Modelled side-chain changes in a minibinder against RidA

The target was the enamine deaminase RidA.

Target sequence: MSIKFCNPKNVPMPAAGYSNLAIIPANRRLLVLAGQIGNIMNGDILDGIEAQYHQALDNINSIVLSEGGTFKDVARITIFLTEKPDNALIKKSNKHYFSEQPPAMSWIYVSELFRPDVKVEIEAIAAVN

Starting minibinder: GRLRVLGHEFRLRAFLDRDGRSRLRVEADDRVKVAASLLRRDENGDPVFNLLVAAKKNKLLFILDVDADGRVIEVTDAD

Co-folded model of the target and the binder:
């Protein structure tokens, strides 16, 4: 699965590391996931932003698996965080789920999320056959 | 199978649920909470599971990747 990221010539080049346009191929089922938080099956939210980040990725992985995909079928994630996490632990979580070609990503710090104990929320879009 | 990691003992058993999904049943000591999920399938189609291990207050302790036989493939320490 692949999304084409391109910069059309009729608009200014991006000012930072993003693409102006993302194109999803026809004839794929688009999976539009609700934002995932760091909760486990019993509803508990894990303590600490790094644990929540890992679990949110796991929840995304589980949803995509339920539709016959794998994490390489995740085209994009948007990551909202309320504080800076330990980058080394984030990289370990990414390595745990991502293949060599990671999804398109946005990394955004916000003042708060749905609840004070929610430190991270990750939206995802995937495309599967 | 039985497994001891970082001072904690686990009993692990892979099974298929009634819908044919690969699952991991985990028995752990009373000091931890565990969450198991399918991570991927290996080259033979056998499941590899993500086993997240947290303290009672939900603080992450470590993550295990385990195969269908309950053998540890990788340990990721939270600290």
């Amino acid at each position: 699965m692949s999304i084409k990221f391109c910069n059309p010539k009729n608009v200014p080049m991006p000012a930072a590391g993003y693409s102006n346009l993302a194109i999803i191929p026809a004839n794929r089922r688009l999976l539009v996931l609700a934002g995932q938080i760091g909760n486990i099956m019993n509803g508990d939210i894990l303590d600490g932003i790094e644990a929540q980040y890992h679990q949110a990725l796991d929840n995304i992985n589980s949803i995509v698996l339920s539709e016959g995909g794998t994490f390489k079928d995740v085209a994009r994630i948007t990551i909202f965080l309320t504080e800076k996490p330990d980058n080394a632990l984030i990289k370990k979580s990414n390595k745990h789920y991502f293949s060599e070609q990671p999804p398109a990503m946005s990394w955004i710090y916000v003042s708060e999320l749905f609840r004070p104990d929610v430190k991270v929320e990750i939206e995802a879009i995937a495309a599967v056959n | 199978g039985r497994l001891r990691v970082l001072g904690h003992e686990f009993r692990l058993r892979a099974f298929l649920d009634r819908d044919g999904r690969s699952r991991l049943r985990v028995e752990a000591d009373d000091r931890v909470k565990v969450a198991a999920s399918l991570l991927r399938r290996d080259e033979n189609g056998d499941p590899v599971f993500n086993l997240l291990v947290a303290a009672k207050k939900n603080k992450l302790l470590f993550i295990l990747d385990v195969d269908a036989d309950g053998r540890v493939i990788e340990v990721t320490d939270a600290d």

The structures and binding effects described here, however plausible, were computed and not measured.

Step 1 made the binder changes Leu6Arg and Lys33Ile. Leu6 had no lasting target contact, while Lys33 formed a salt bridge with the target's Asp44. The calculation favored the pair, which became the working design. Arg6 stayed clear of the target, Ile33 grazed target Ile40 and Asn42, and binder Asn58 now hydrogen-bonded to Asp44. The salt bridge seemed dispensable, though the contacts, some lost elsewhere, did not explain the gain.

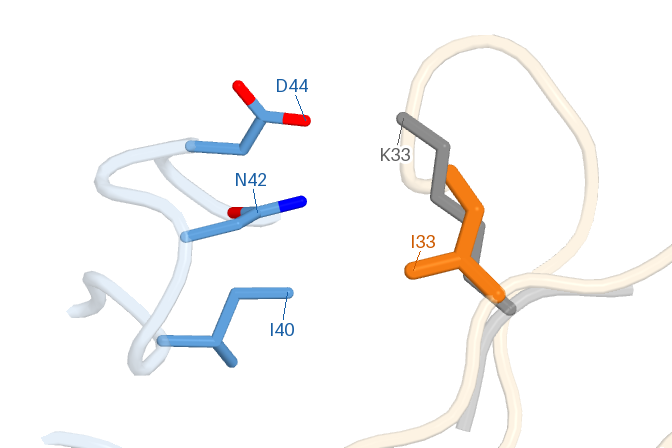
Lys33Ile near target Ile40, Asn42 and Asp44, with the old side chain gray, the new one orange and target residues blue. Throughout, dashed lines are the polar contacts of just the one model drawn; a bond that most other predictions lack is treated as absent in the text.

Step 2 combined Leu39Phe, Leu60Ile and Asp65Glu. Leu39 packed against target His96 and Tyr97, Leu60 rested on target Ala51, and Asp65 hydrogen-bonded to His96. Computed binding went down, so the changes were dropped. Phe39 and Ile60 kept similar contacts, but Glu65 merely leaned on His96, and binder Asn58 lost target Asp44. The missing hydrogen bonds may have contributed.

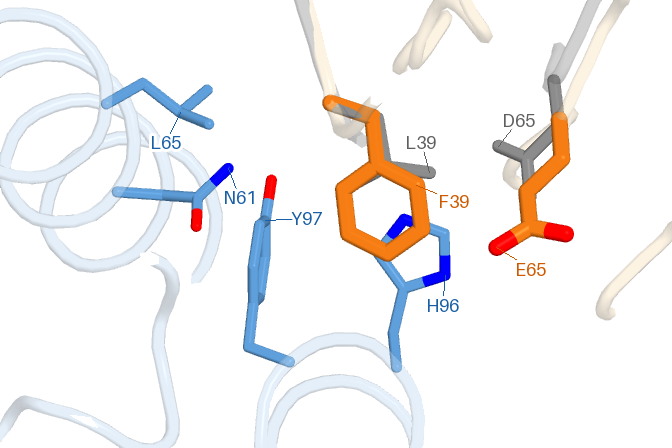
Leu39Phe and Asp65Glu with target Asn61, His96 and Tyr97.

Step 3 tried Asn58Leu, Lys59Arg and Ala78Phe. Asn58 lay against target Asp44 and Leu46, hydrogen-bonding to Asp44 and, backbone to backbone, to Asp47. Lys59 only brushed target Asp47, and Ala78 target Leu89. Computed binding went up, and all three were kept. Leu58 retained the packing and backbone bond, Arg59 remained peripheral, and Phe78 reached target His54. Binder Thr76 and Asp77 also engaged target Lys92. Added nonpolar contact plausibly helped.

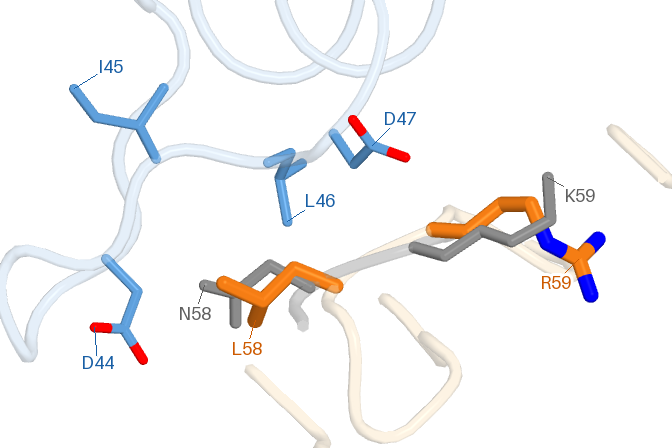
Asn58Leu and Lys59Arg beside target Asp44, Leu46 and Asp47.

Step 4 brought Ile33Leu, Leu52Phe and Leu58Ile. Ile33 skimmed target Ile40, while Leu52 and Leu58 both sat against target Leu46. The calculation strongly disfavored the set and gave no reliable complex. A bulky ring and a beta-branched side chain may have fitted poorly around Leu46.

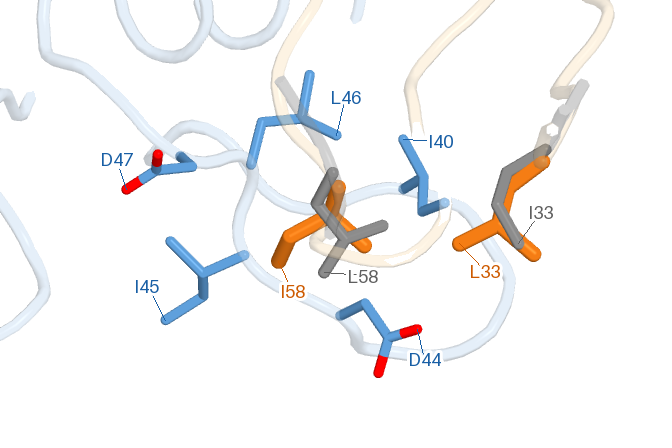
Leu58Ile and Ile33Leu near target Ile40, Asp44 and Leu46.

In step 5 the changes were Leu60Glu, Ile63Asn and Phe78Met. Leu60 covered target Ala51, and Ile63 and Phe78 met target His54. Computed binding fell sharply, leaving the binder's placement uncertain. Putting polar groups at two nonpolar contacts while removing a ring probably cost too much packing.

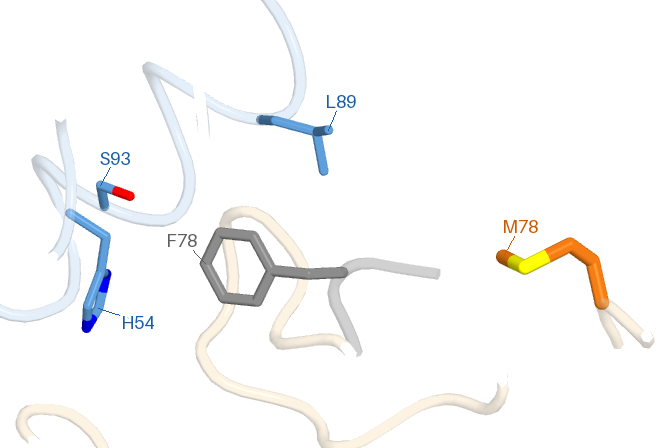
Phe78Met, overlaid on the earlier design's pose, with target His54, Leu89 and Ser93.

Step 6 paired Ser37Leu with Leu58Ile. Ser37 hydrogen-bonded to the target's Asp58, and the binder's Leu58 lay on target Asp44 and Leu46. This was heavily disfavored, with no trustworthy pose. A leucine side chain cannot hydrogen-bond to a carboxylate, but Leu58Ile, shared with step 4, was equally suspect.

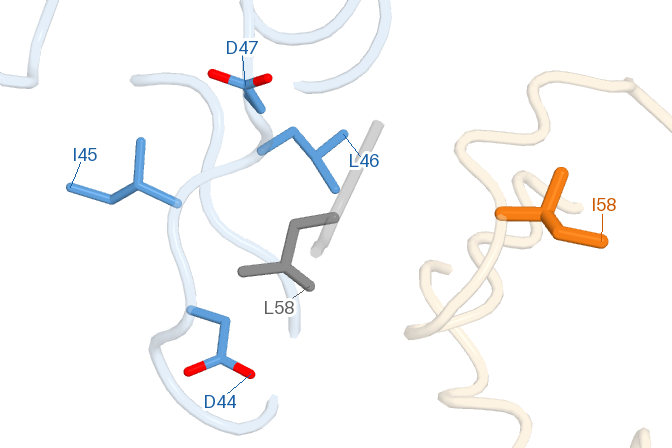
Leu58Ile, superimposed on the earlier design's pose, beside target Asp44, Leu46 and Asp47.

Step 7 introduced Ser37Asn and Thr76Ser, at the serine bonded to target Asp58 and the threonine resting on target Lys92. Computed binding dropped steeply. Asn37 still bonded to Asp58, but Ser76 lost steady contact, and binder Phe78 moved from target His54 to Leu89. Position 37 may have needed a small side chain, or threonine's methyl group may have mattered.

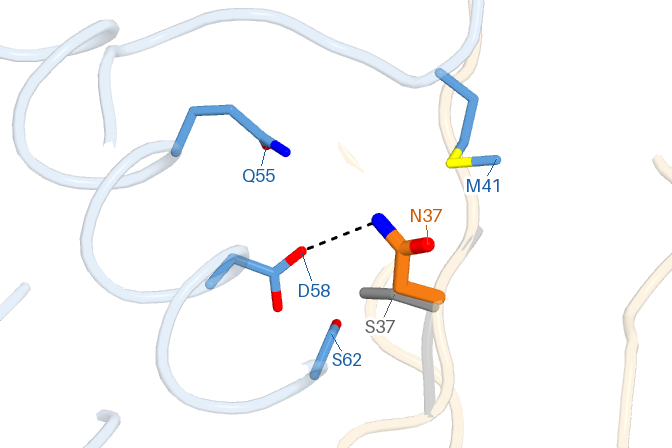
Ser37Asn among target Gln55, Asp58 and Ser62.

Step 8 made Arg59Tyr, Leu60Tyr and Asp65Arg. Arg59 and Asp65 lightly touched target Asp47 and His96, respectively, and Leu60 packed against target Ala51. The calculation strongly disfavored them and could not place the binder with confidence. Crowding at Ala51 or the charge reversal near His96 could have been responsible.

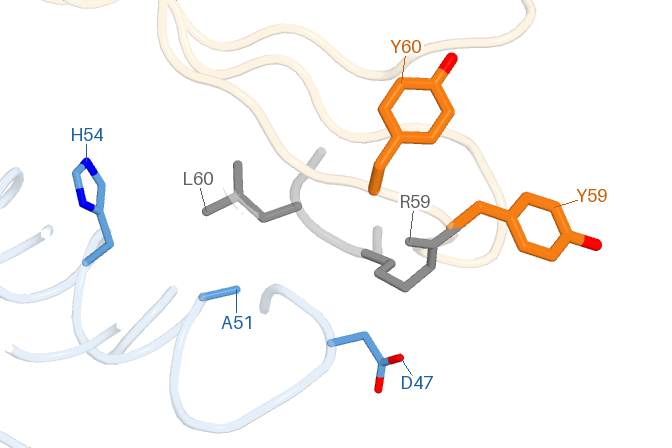
Arg59Tyr and Leu60Tyr, laid onto the earlier design's pose, near target Asp47, Ala51 and His54.

Step 9 tested Asn50Glu and Leu58Phe. Asn50 hydrogen-bonded to target His96 and Tyr97, while Leu58 contacted the target loop from Asp44 to Asp47. Computed binding went far down, and no dependable pose emerged. Glutamate may have been repelled by the target's nearby Asp58, or phenylalanine may have been too large for the loop.

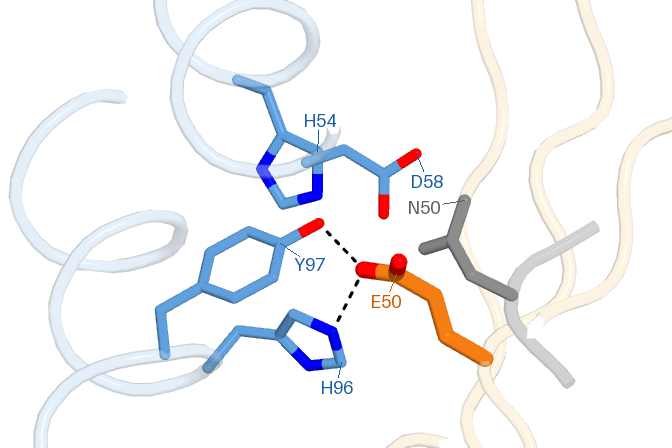
Asn50Glu with target His54, Asp58, His96 and Tyr97.

Step 10 combined Asn50Phe, again replacing the partner of target His96 and Tyr97, with Ile63Val, at a contact with target His54. The pair was disfavored by the calculation. Phe50 packed against target His54, Asp58 and His96, but Val63 hardly reached His54, and binder Asp77 lost its bond to target Lys92. The ring apparently did not make up for these losses.

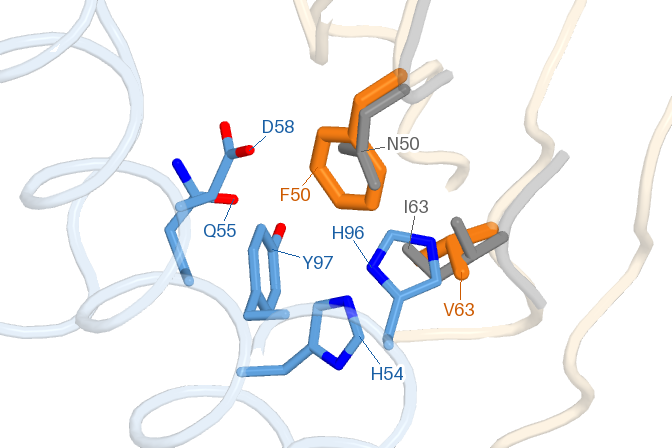
Asn50Phe and Ile63Val around target His54, Asp58 and His96.

Step 11 altered one binder loop with Leu58Met, Arg59Ile and Leu60Trp. The old residues lay, in order, against target Asp44 and Leu46, at the edge of Asp47, and on Ala51. Computed binding fell a long way, without a credible complex. Tryptophan's bulk was one possible cause, although even the modest Leu60Ile had belonged to a disfavored set.

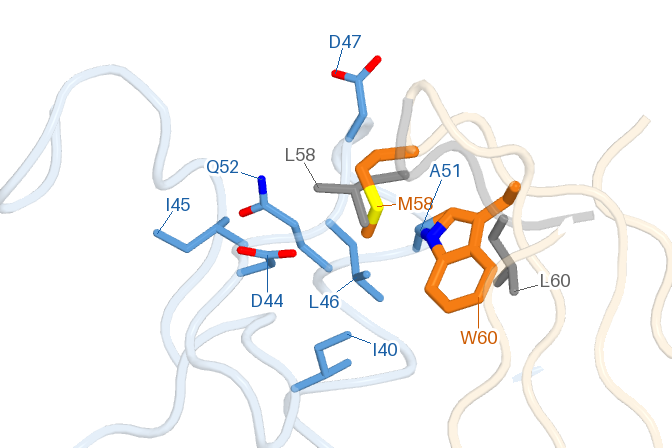
Leu58Met and Leu60Trp near target Leu46, Asp47 and Ala51.

Step 12 made Leu52Ile, Lys57Tyr and Asp65Leu. Leu52 packed against target Leu46, while Lys57 and Asp65 just reached target Asp47 and His96, respectively. The calculation strongly disfavored the result. Ile52 traded Leu46 for target His54, Tyr57 stayed marginal, and Leu65 lay against His96. Placing leucine where aspartate could accept a hydrogen bond may have hurt, but the contacts did not account for so large a drop.

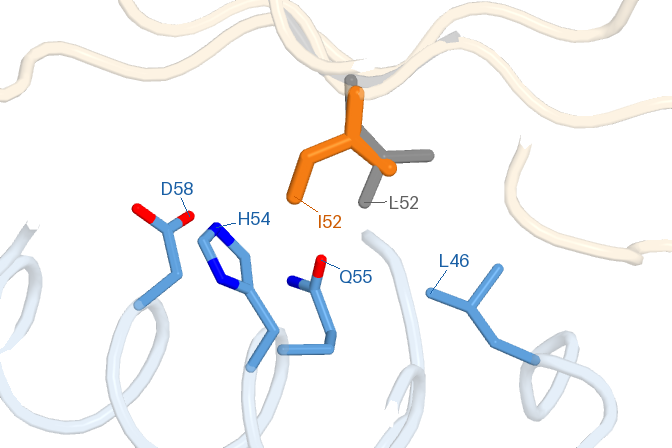
Leu52Ile among target Leu46, His54 and Gln55.

Step 13 tried Leu39Tyr, Asn50Ser and Lys57Ser. Leu39 packed against target His96 and Tyr97, with a backbone hydrogen bond to target Asn61. Asn50 bonded to His96 and Tyr97, and Lys57 brushed target Asp47. Computed binding rose, making this the working design. Tyr39 kept leucine's contacts and added a hydrogen bond to the His96 backbone, while both serines made only glancing contact. Binder Leu52 also gained target Gln55, and Phe78 gained target Leu89. Tyrosine's hydroxyl, which Phe39 had lacked in step 2, was a plausible contributor, though it was not tested alone.

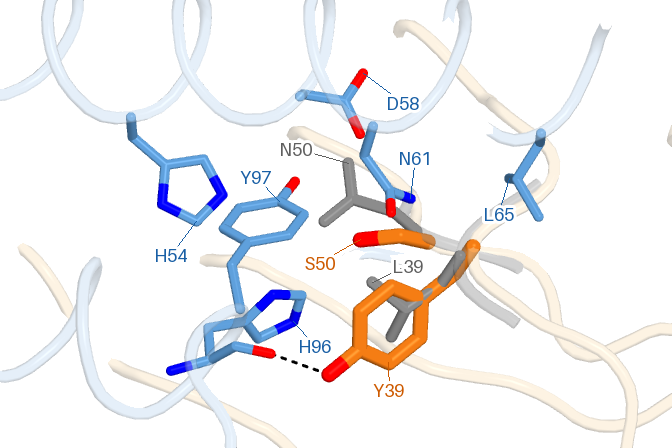
Leu39Tyr and Asn50Ser with target Asn61, His96 and Tyr97.

Step 14 paired Ala36Pro with Asp77Asn. Ala36 had no persistent target contact, and Asp77 made a backbone hydrogen bond with target Lys92. The pair was strongly disfavored, and the pose became unreliable. Proline lacks a backbone NH and may have distorted the strand carrying binder Ser37 and Tyr39. Losing a negative charge near Lys92 was another possibility.

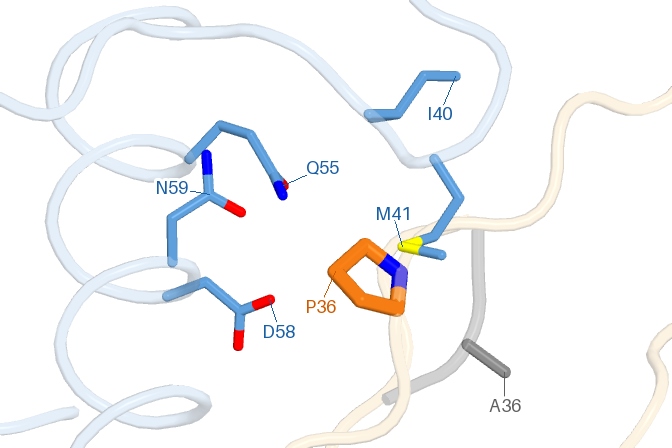
Ala36Pro, overlaid on the earlier design's pose, near target Ile40, Gln55 and Asp58.

Step 15 comprised Gly1Ala, Ala35Ser and Asp46Arg. Of these binder residues, only Ala35 steadily touched the target, at Ile40. Computed binding stayed about level, and the changes were not kept. Ser35 still met Ile40, and the other two remained off the interface. Serine was presumably small enough to stand in for alanine.

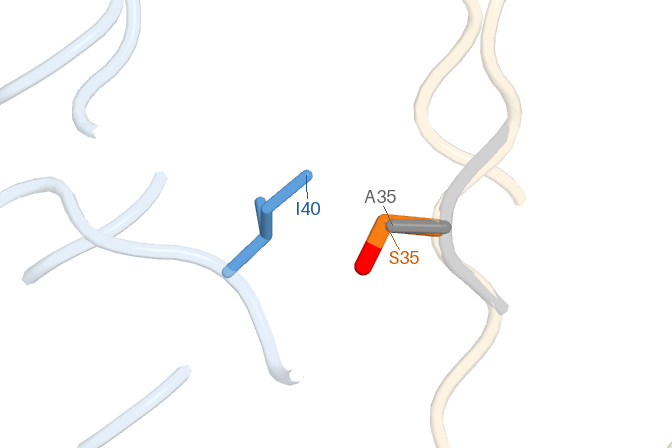
Ala35Ser against target Ile40.

Step 16 made Leu52Val and Thr76Val. Leu52 lay against target Leu46 and Gln55, and Thr76 against target Lys92. The calculation showed no clear preference, so the working design stood. Val52 barely reached its neighbors, while Val76, shaped much like threonine, held its place on Lys92. This suggested that shape mattered more than the hydroxyl at position 76, and that position 52 could tolerate looser packing.

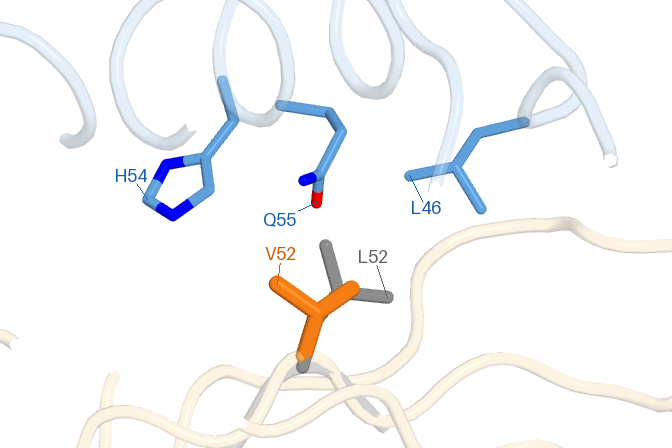
Leu52Val near target Leu46, His54 and Gln55.

Step 17 introduced Lys56Pro and Ala68Arg, at binder loop positions with no steady target contact. Computed binding went down sharply, with no convincing pose. Direct contacts offered no explanation, but proline may have reshaped the loop that presented Leu58 and Leu60.

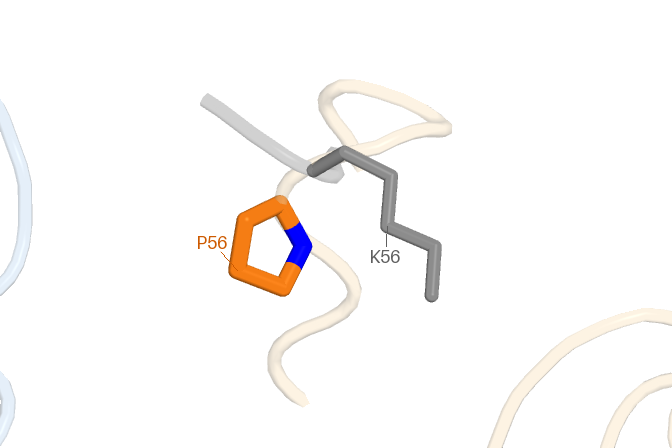
Lys56Pro, laid onto the earlier design's pose, with no target residue close enough to draw.

The best design came from step 13 and carried Leu6Arg, Leu39Tyr, Lys33Ile, Asn50Ser, Lys57Ser, Asn58Leu, Lys59Arg and Ala78Phe. Its predicted binding was far better than that of the start, with a confidently modelled interface.

Final sequence: GRLRVRGHEFRLRAFLDRDGRSRLRVEADDRVIVAASLYRRDENGDPVFSLLVAAKSLRLLFILDVDADGRVIEVTDFD

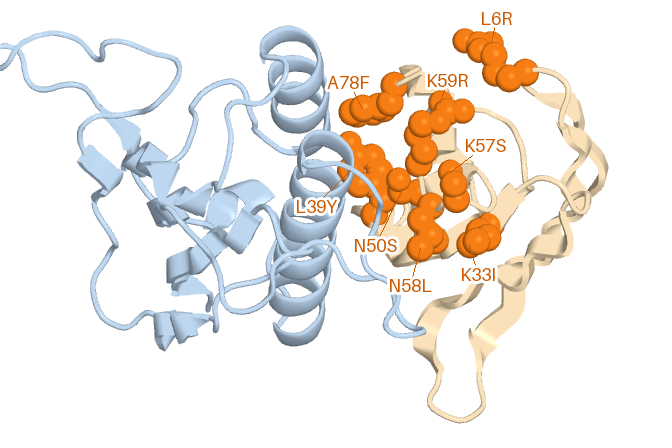
The whole final complex, with the target pale blue, the binder pale orange and side chains that differ from the start as orange spheres.

The predictions favored a binder with nonpolar packing along the target's Leu46, Ala51 and His54, supplied by Leu52, Leu58, Leu60 and Ile63, and an aromatic Phe78 reaching target His54, Leu89 and Lys92. On the binder's contact strand, they favored a small residue at 35 against target Ile40, leucine at 38 against target Leu65, serine at 37 bonding to target Asp58, and tyrosine at 39 packing and hydrogen-bonding around target His96. Binder Asp65 also bonded to His96, and threonine or valine suited position 76 beside target Lys92. Backbone hydrogen bonds from binder positions 39, 58 and 77, to target Asn61, Asp47 and Lys92 respectively, completed the modelled interface.

The calculations argued against replacing binder Leu58, Leu60, Ile63, Asp65 or Asp77, enlarging Ser37, putting glutamate or phenylalanine at 50, and placing proline at 36 or 56. Because every step combined changes, these preferences were inferred from groups and not established for any single residue.